Biochemist: The target is an HPt domain-containing protein from a Bacteroidales bacterium.

Target sequence: MIDRTTFTSMYENFDKEVIDEIIEIFIREYPTRIKELEKDIQAHDFDSLAKHAHSIKGVIANFYDEDARQIAFQLEKKGKSLDSSGLDEDLLLLKKACEHLMAELNEIRKNYR

Starting nanobody, numbered sequentially along its chain: QVQLVESGGGSVQAGGSLRLSCAASGNISSIYAMGWFRQGPGKEREGVASIIISAGLTYYTDSVKGRFTISQDNAKNTIYLQMNSLKPEDTAMYFCAGAEAFVFLVLDGDYWDYWGRGTQVTVSS

Co-folded model of the target and the binder:
Amino acid sequence: MIDRTTFTSMYENFDKEVIDEIIEIFIREYPTRIKELEKDIQAHDFDSLAKHAHSIKGVIANFYDEDARQIAFQLEKKGKSLDSSGLDEDLLLLKKACEHLMAELNEIRKNYR
Amino acid sequence: QVQLVESGGGSVQAGGSLRLSCAASGNISSIYAMGWFRQGPGKEREGVASIIISAGLTYYTDSVKGRFTISQDNAKNTIYLQMNSLKPEDTAMYFCAGAEAFVFLVLDGDYWDYWGRGTQVTVSS
Repeated sequence: MIDRTTFTSMYENFDKEVIDEIIEIFIREYPTRIKELEKDIQAHDFDSLAKHAHSIKGVIANFYDEDARQIAFQLEKKGKSLDSSGLDEDLLLLKKACEHLMAELNEIRKNYR
Repeated sequence: QVQLVESGGGSVQAGGSLRLSCAASGNISSIYAMGWFRQGPGKEREGVASIIISAGLTYYTDSVKGRFTISQDNAKNTIYLQMNSLKPEDTAMYFCAGAEAFVFLVLDGDYWDYWGRGTQVTVSS
């Protein structure tokens, strides 16, 4: 869930089109990012898992959704430590959190169009 | 693996201008955003300006808006920081940084993956 107070405060002085574009880029690239994580887990490619989880964690941070960011961080940590336990469950949690995040972003972006 | 090399630092009197350059090399296809951070004497490192490479979108911290301009030359894999109307409080070590994600928040260095060694800017009164 987005920290809406922080989000609004941090982006209050940005050009609205820039904020809308950042949101659009995340939504457009999300399916590819999830497919990459799925492939990494299936292939037991822990280096790629850590890198791809680190990347989506960074993108999520722009939106101040700490719950989603923490799930991505968990995947990153497991990739760095070569921990195969619970990866499918973590990915499912990340997908649910990101779907909720995208729904919130679609609501919020109306203020930046 | 990405390497970032800054240049263009130096000494200038207040009101003067400098242009910093940062050349990127290595696996640069992984870089999504680049930016400038600075660290003044006894201060914490702070974000100055950033750019999303693919979109050309820029951000500036409030203290440099209207005075500093970040730009890119993608053919040379280089970003620049044009610094005009320099003030003594702009004195700092300036670092180039790169990130593999859309890190637009210049103030949060934790999300920047690659760092140059820095170039010194000194502004005398």

Structural biologist: All the structures and binding outcomes we discuss are computed predictions, not measurements.

Biochemist: The first candidate is Y111F/D113N in the nanobody's CDR3. Y111 lies against target K57, G58, A61 and R69, while D113 hydrogen-bonds to target H54. Does the pair sacrifice predicted binding strength?

Structural biologist: Yes, predicted strength drops, and no reliable pose emerges, so the starting design stays. The lost hydroxyl or the lost negative charge could be responsible.

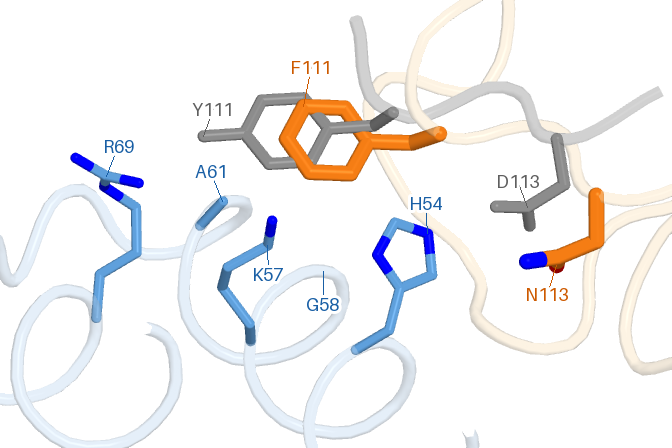
Y111F/D113N beside target H54, K57, G58, A61 and R69, with old side chains gray, new ones orange and target residues blue. Throughout, dashed lines are the polar contacts of just the one model drawn; only those that persist from model to model count as bonds in the text.

Biochemist: Binder L105, also in CDR3, touches target Y11. Does L105P/Y111K outperform the starting design?

Structural biologist: No, it is predicted to underperform, and its placement is uncertain. Proline may distort the loop, or lysine may be repelled by target K57 and R69.

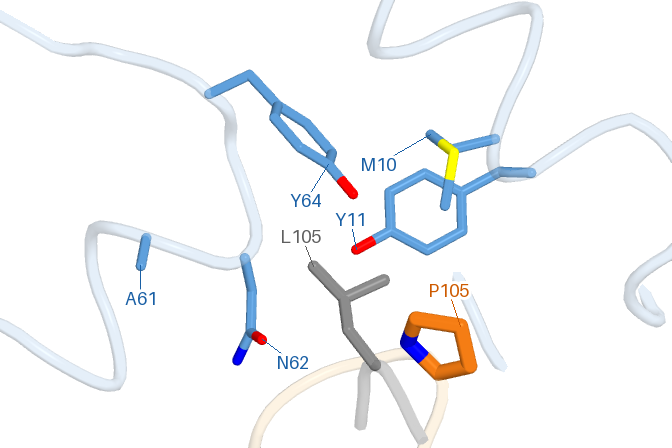
L105P with target M10, Y11, A61, N62 and Y64.

Biochemist: Does L105Q alone, at that contact with target Y11, leave binding unchanged?

Structural biologist: No, predicted binding goes down, with no dependable pose. A polar amide probably suits this spot less than a hydrophobic side chain does.

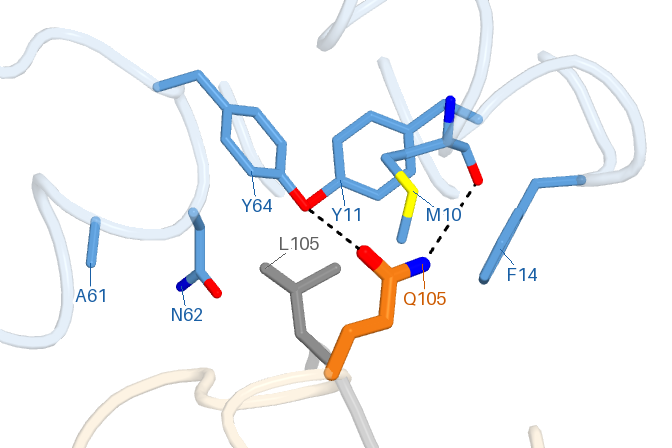
L105Q among target M10, Y11, F14, N62 and Y64.

Biochemist: In CDR2, Y59 touches target F14. In CDR3, F102 touches target V59 and has a backbone hydrogen bond with target N62. Does Y59L/F102Y sacrifice predicted strength?

Structural biologist: No, modelled strength is roughly preserved, and the mutations aren't kept. L59 still reaches F14. Y102 retains both interactions, meets target I25 and hydrogen-bonds to target E29, while binder Y111 loses target G58. Gains and losses may cancel.

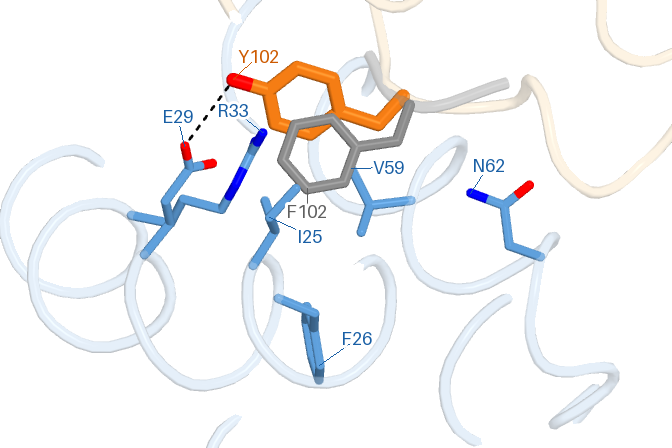
F102Y with target I25, E29, V59 and N62.

Biochemist: CDR3 residue F104 rests against target I22. Does F104Y outperform the starting design?

Structural biologist: No, it underperforms in the prediction and can't be placed confidently. The only addition is a hydroxyl, which may be costly to bury against a hydrophobic surface.

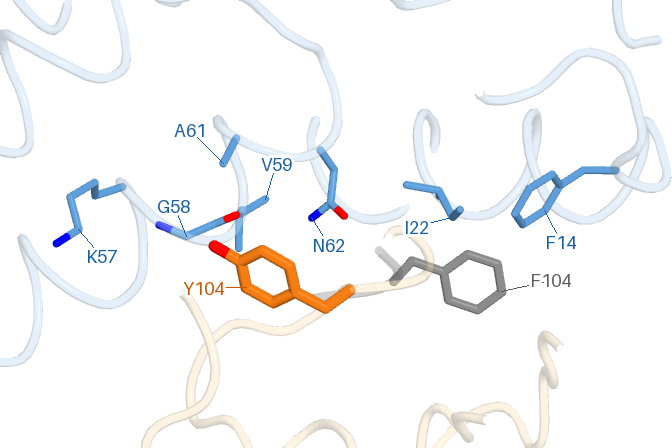
F104Y with target F14, I22, V59 and N62.

Biochemist: Its neighbor V103 only grazes target N62. Does V103L leave binding unchanged?

Structural biologist: No, predicted binding goes up, making this the best design so far. L103 sits against target G58, where the lack of a side chain plausibly leaves room for leucine's longer reach. Elsewhere, binder L57 picks up target I22, binder F104 picks up target Y11, and binder E100 forms a salt bridge with target K51.

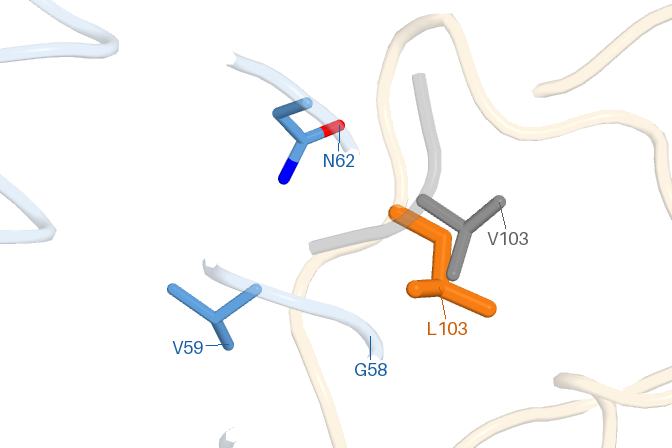
V103L beside target G58, V59 and N62.

Biochemist: With V103L carried forward, CDR3 residue A101 touches target S55. Does A101V sacrifice predicted strength?

Structural biologist: Yes, computed strength falls. V101 keeps S55 and adds target V59, but binder L57 loses target I22. The extra bulk may nudge the nanobody out of its best fit, so a new contact needn't be a gain.

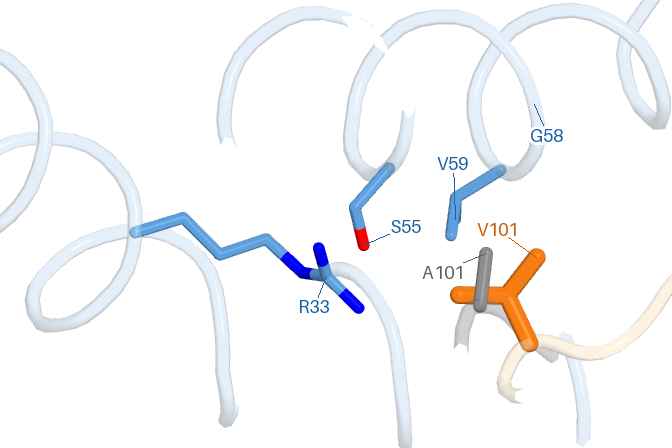
A101V with target R33, S55, G58 and V59.

Biochemist: Binder F102 now contacts target I22, I25, F26 and V59, with its backbone bond to N62, and binder D113 still bonds to target H54. Does F102N/D113R outperform the best design so far?

Structural biologist: No, it is expected to underperform. N102 keeps the backbone bond and hydrogen-bonds to target E29, but gives up the ring's hydrophobic packing. R113 finds no stable partner. Either loss could account for the decline.

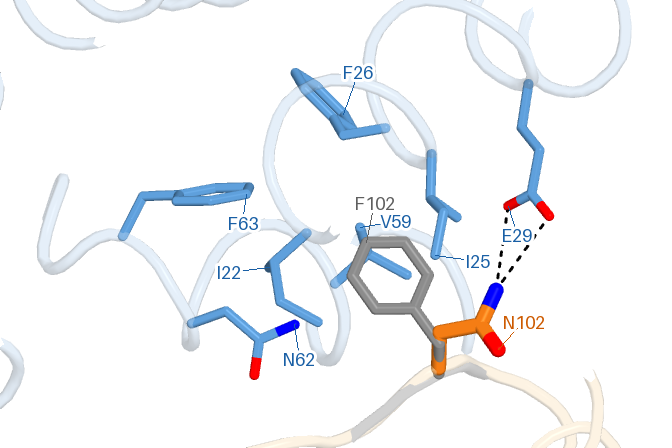
F102N among target I22, I25, F26, E29, V59 and N62.

Biochemist: In CDR2, L57 lies against target V18, E21 and I22. Does L57S leave binding unchanged?

Structural biologist: No, predicted binding goes down sharply, and the pose becomes unreliable. Serine is probably too small and polar to cover that largely hydrophobic stretch of helix.

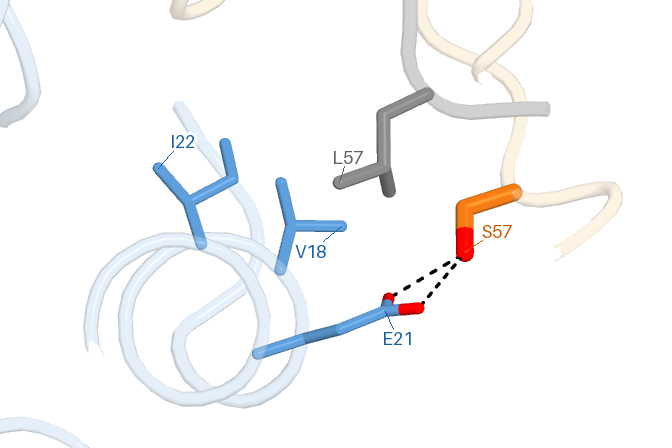
L57S beside target V18, E21 and I22.

Biochemist: CDR3 residue D110 makes only glancing contact with target H54. Does D110T sacrifice predicted strength?

Structural biologist: Yes, the predicted loss is large, and no convincing pose remains. The contacts don't explain it, though aspartate might help shape the loop.

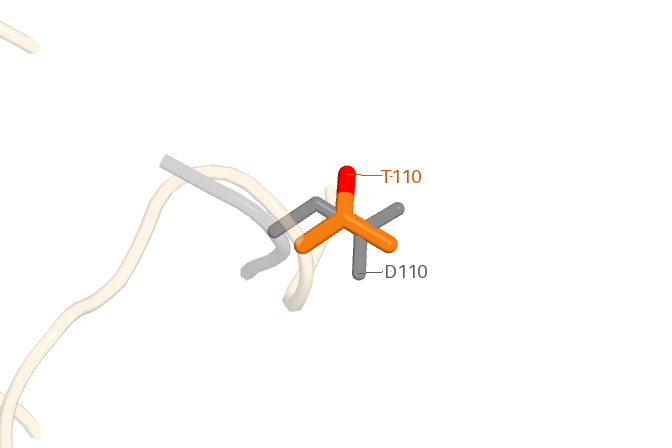
D110T in the nanobody, with no target residue near enough to be drawn.

Biochemist: Back at binder L57, against target V18, E21 and I22, does L57V outperform the best design so far?

Structural biologist: No, it is predicted to underperform badly, without a trustworthy pose. Taken with serine, this suggests that hydrophobicity alone isn't enough and leucine's length and shape matter.

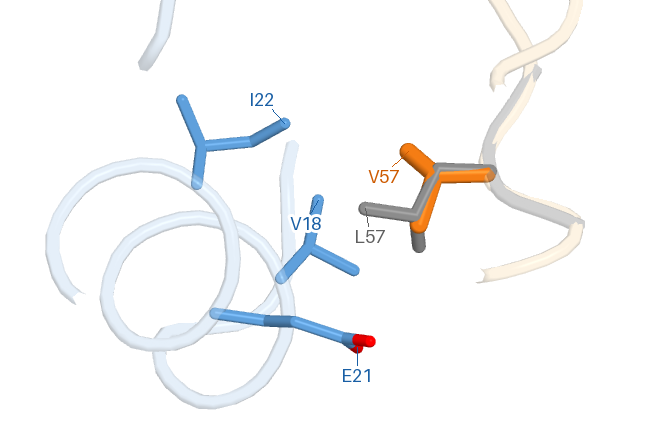
L57V laid onto the earlier design's pose, with target V18, E21 and I22.

Biochemist: Binder L103 covers target G58, and binder D113 bonds to target H54. Does L103S/D113R leave binding unchanged?

Structural biologist: No, modelled binding goes down steeply, and the placement is unresolved. Serine may leave G58 uncovered, while arginine reverses a charge near H54. I can't separate their effects.

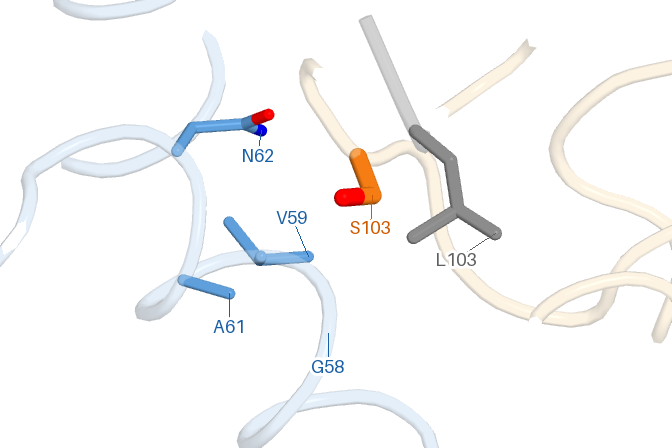
L103S with target G58, V59, A61 and N62.

Biochemist: Binder L105 now touches target M10, Y11 and F14, and has a backbone hydrogen bond with target N62. Does L105V sacrifice predicted strength?

Structural biologist: No, predicted strength improves greatly, so L105V joins V103L in the best design so far. Valine keeps M10, Y11 and the backbone bond, and trades F14 for packing against target N62 and Y64. Its compact, branched shape seems to fit better while preserving the hydrophobic character that glutamine lacks.

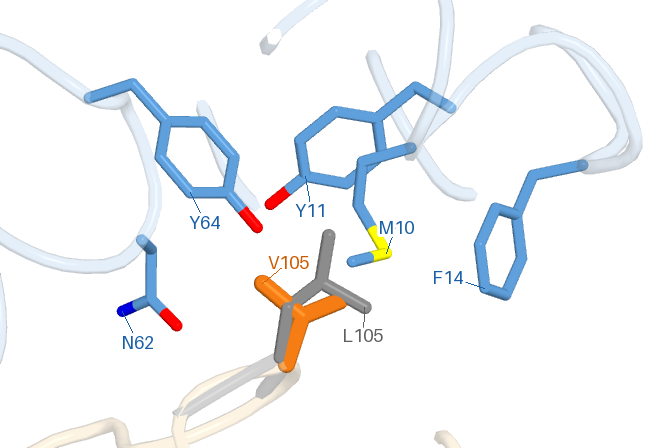
L105V among target M10, Y11, F14, N62 and Y64.

Biochemist: In that design, Y32 in CDR1 just brushes target R33, and G109 in CDR3 has no persistent target contact. Does Y32K/G109P outperform it?

Structural biologist: Yes, it is predicted to outperform, and both mutations carry forward. K32 lightly touches target E29, P109 still has no steady partner, and binder A55 gains contact with target E21. Lysine may complement E29's charge, or proline may stiffen the loop, but the contacts don't settle which helps.

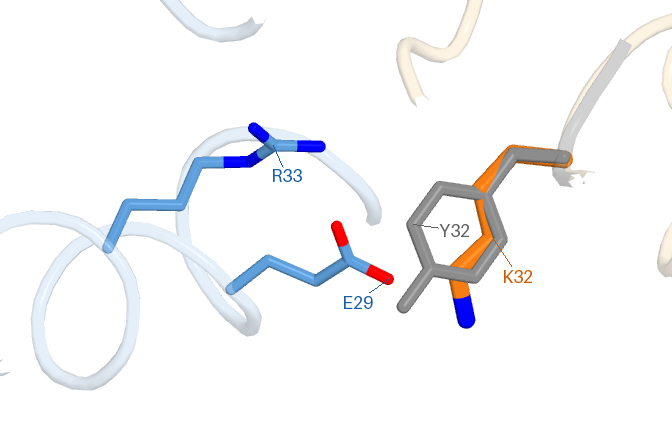
Y32K beside target E29 and R33.

Biochemist: Binder Y111 now lies across target K57, G58 and A61, with a backbone hydrogen bond to target H54. Does Y111W leave binding unchanged?

Structural biologist: No, predicted binding goes far down. W111 keeps that packing and adds target R69, and binder F102 gains target V59. But the bond from position 111 to H54 disappears, as does binder A55's contact with target E21. The larger ring may shift how the nanobody sits.

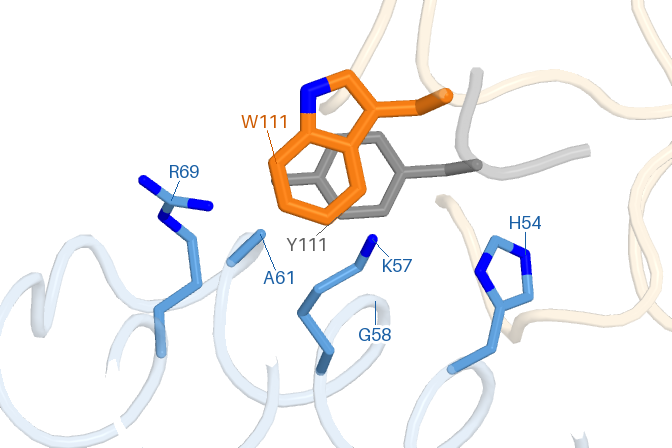
Y111W with target H54, K57, G58, A61 and R69.

Biochemist: In CDR2, A55 rests against target E21. Does A55S sacrifice predicted strength?

Structural biologist: No, computed strength is about the same, and alanine stays. Serine only skims E21, suggesting that close packing here contributes little.

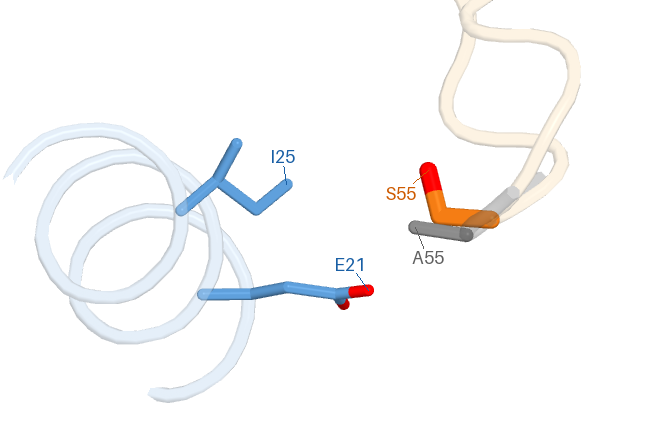
A55S beside target E21 and I25.

Biochemist: Which candidate is best overall?

Structural biologist: The one carrying Y32K/V103L/L105V/G109P. It is predicted to bind far better than the starting design, with a confidently modelled interface.

Its sequence is: QVQLVESGGGSVQAGGSLRLSCAASGNISSIKAMGWFRQGPGKEREGVASIIISAGLTYYTDSVKGRFTISQDNAKNTIYLQMNSLKPEDTAMYFCAGAEAFLFVVLDPDYWDYWGRGTQVTVSS

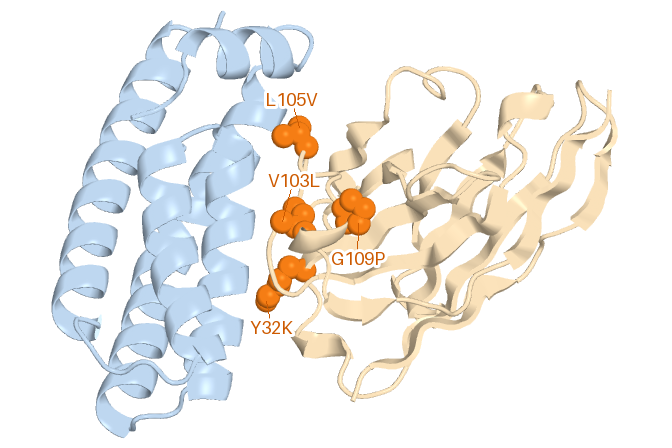
The whole final complex, with the target pale blue, the nanobody pale orange and side chains that differ from the start as orange spheres.

Biochemist: So what does this target want from a binder?

Structural biologist: The predictions favor closely sized hydrophobic side chains against its helices, mostly from CDR3. That means leucine at binder position 103 over target G58, phenylalanine at 104 against target Y11, F14, V18 and I22, and valine at 105 among target M10, Y11, N62 and Y64. Target N62 anchors this stretch through backbone hydrogen bonds with binder residues 102, 104 and 105.

Around that core, they favor a small alanine at binder position 101, tyrosine at 111, leucine at 57 and probably an aromatic ring at 102. Binder E100 and D113 supply acidic partners for target K51 and H54, although neither is tested alone, and binder D110 is worth keeping despite its marginal contact. K32 and P109 in the binder are favored as a pair, while positions 55 and 59 appear more tolerant.

The changes to avoid in the binder, by these predictions, are added polarity at 104 or 105, a shorter side chain at 57, threonine at 110, and extra bulk at 101 or 111, even when that bulk brings new contacts.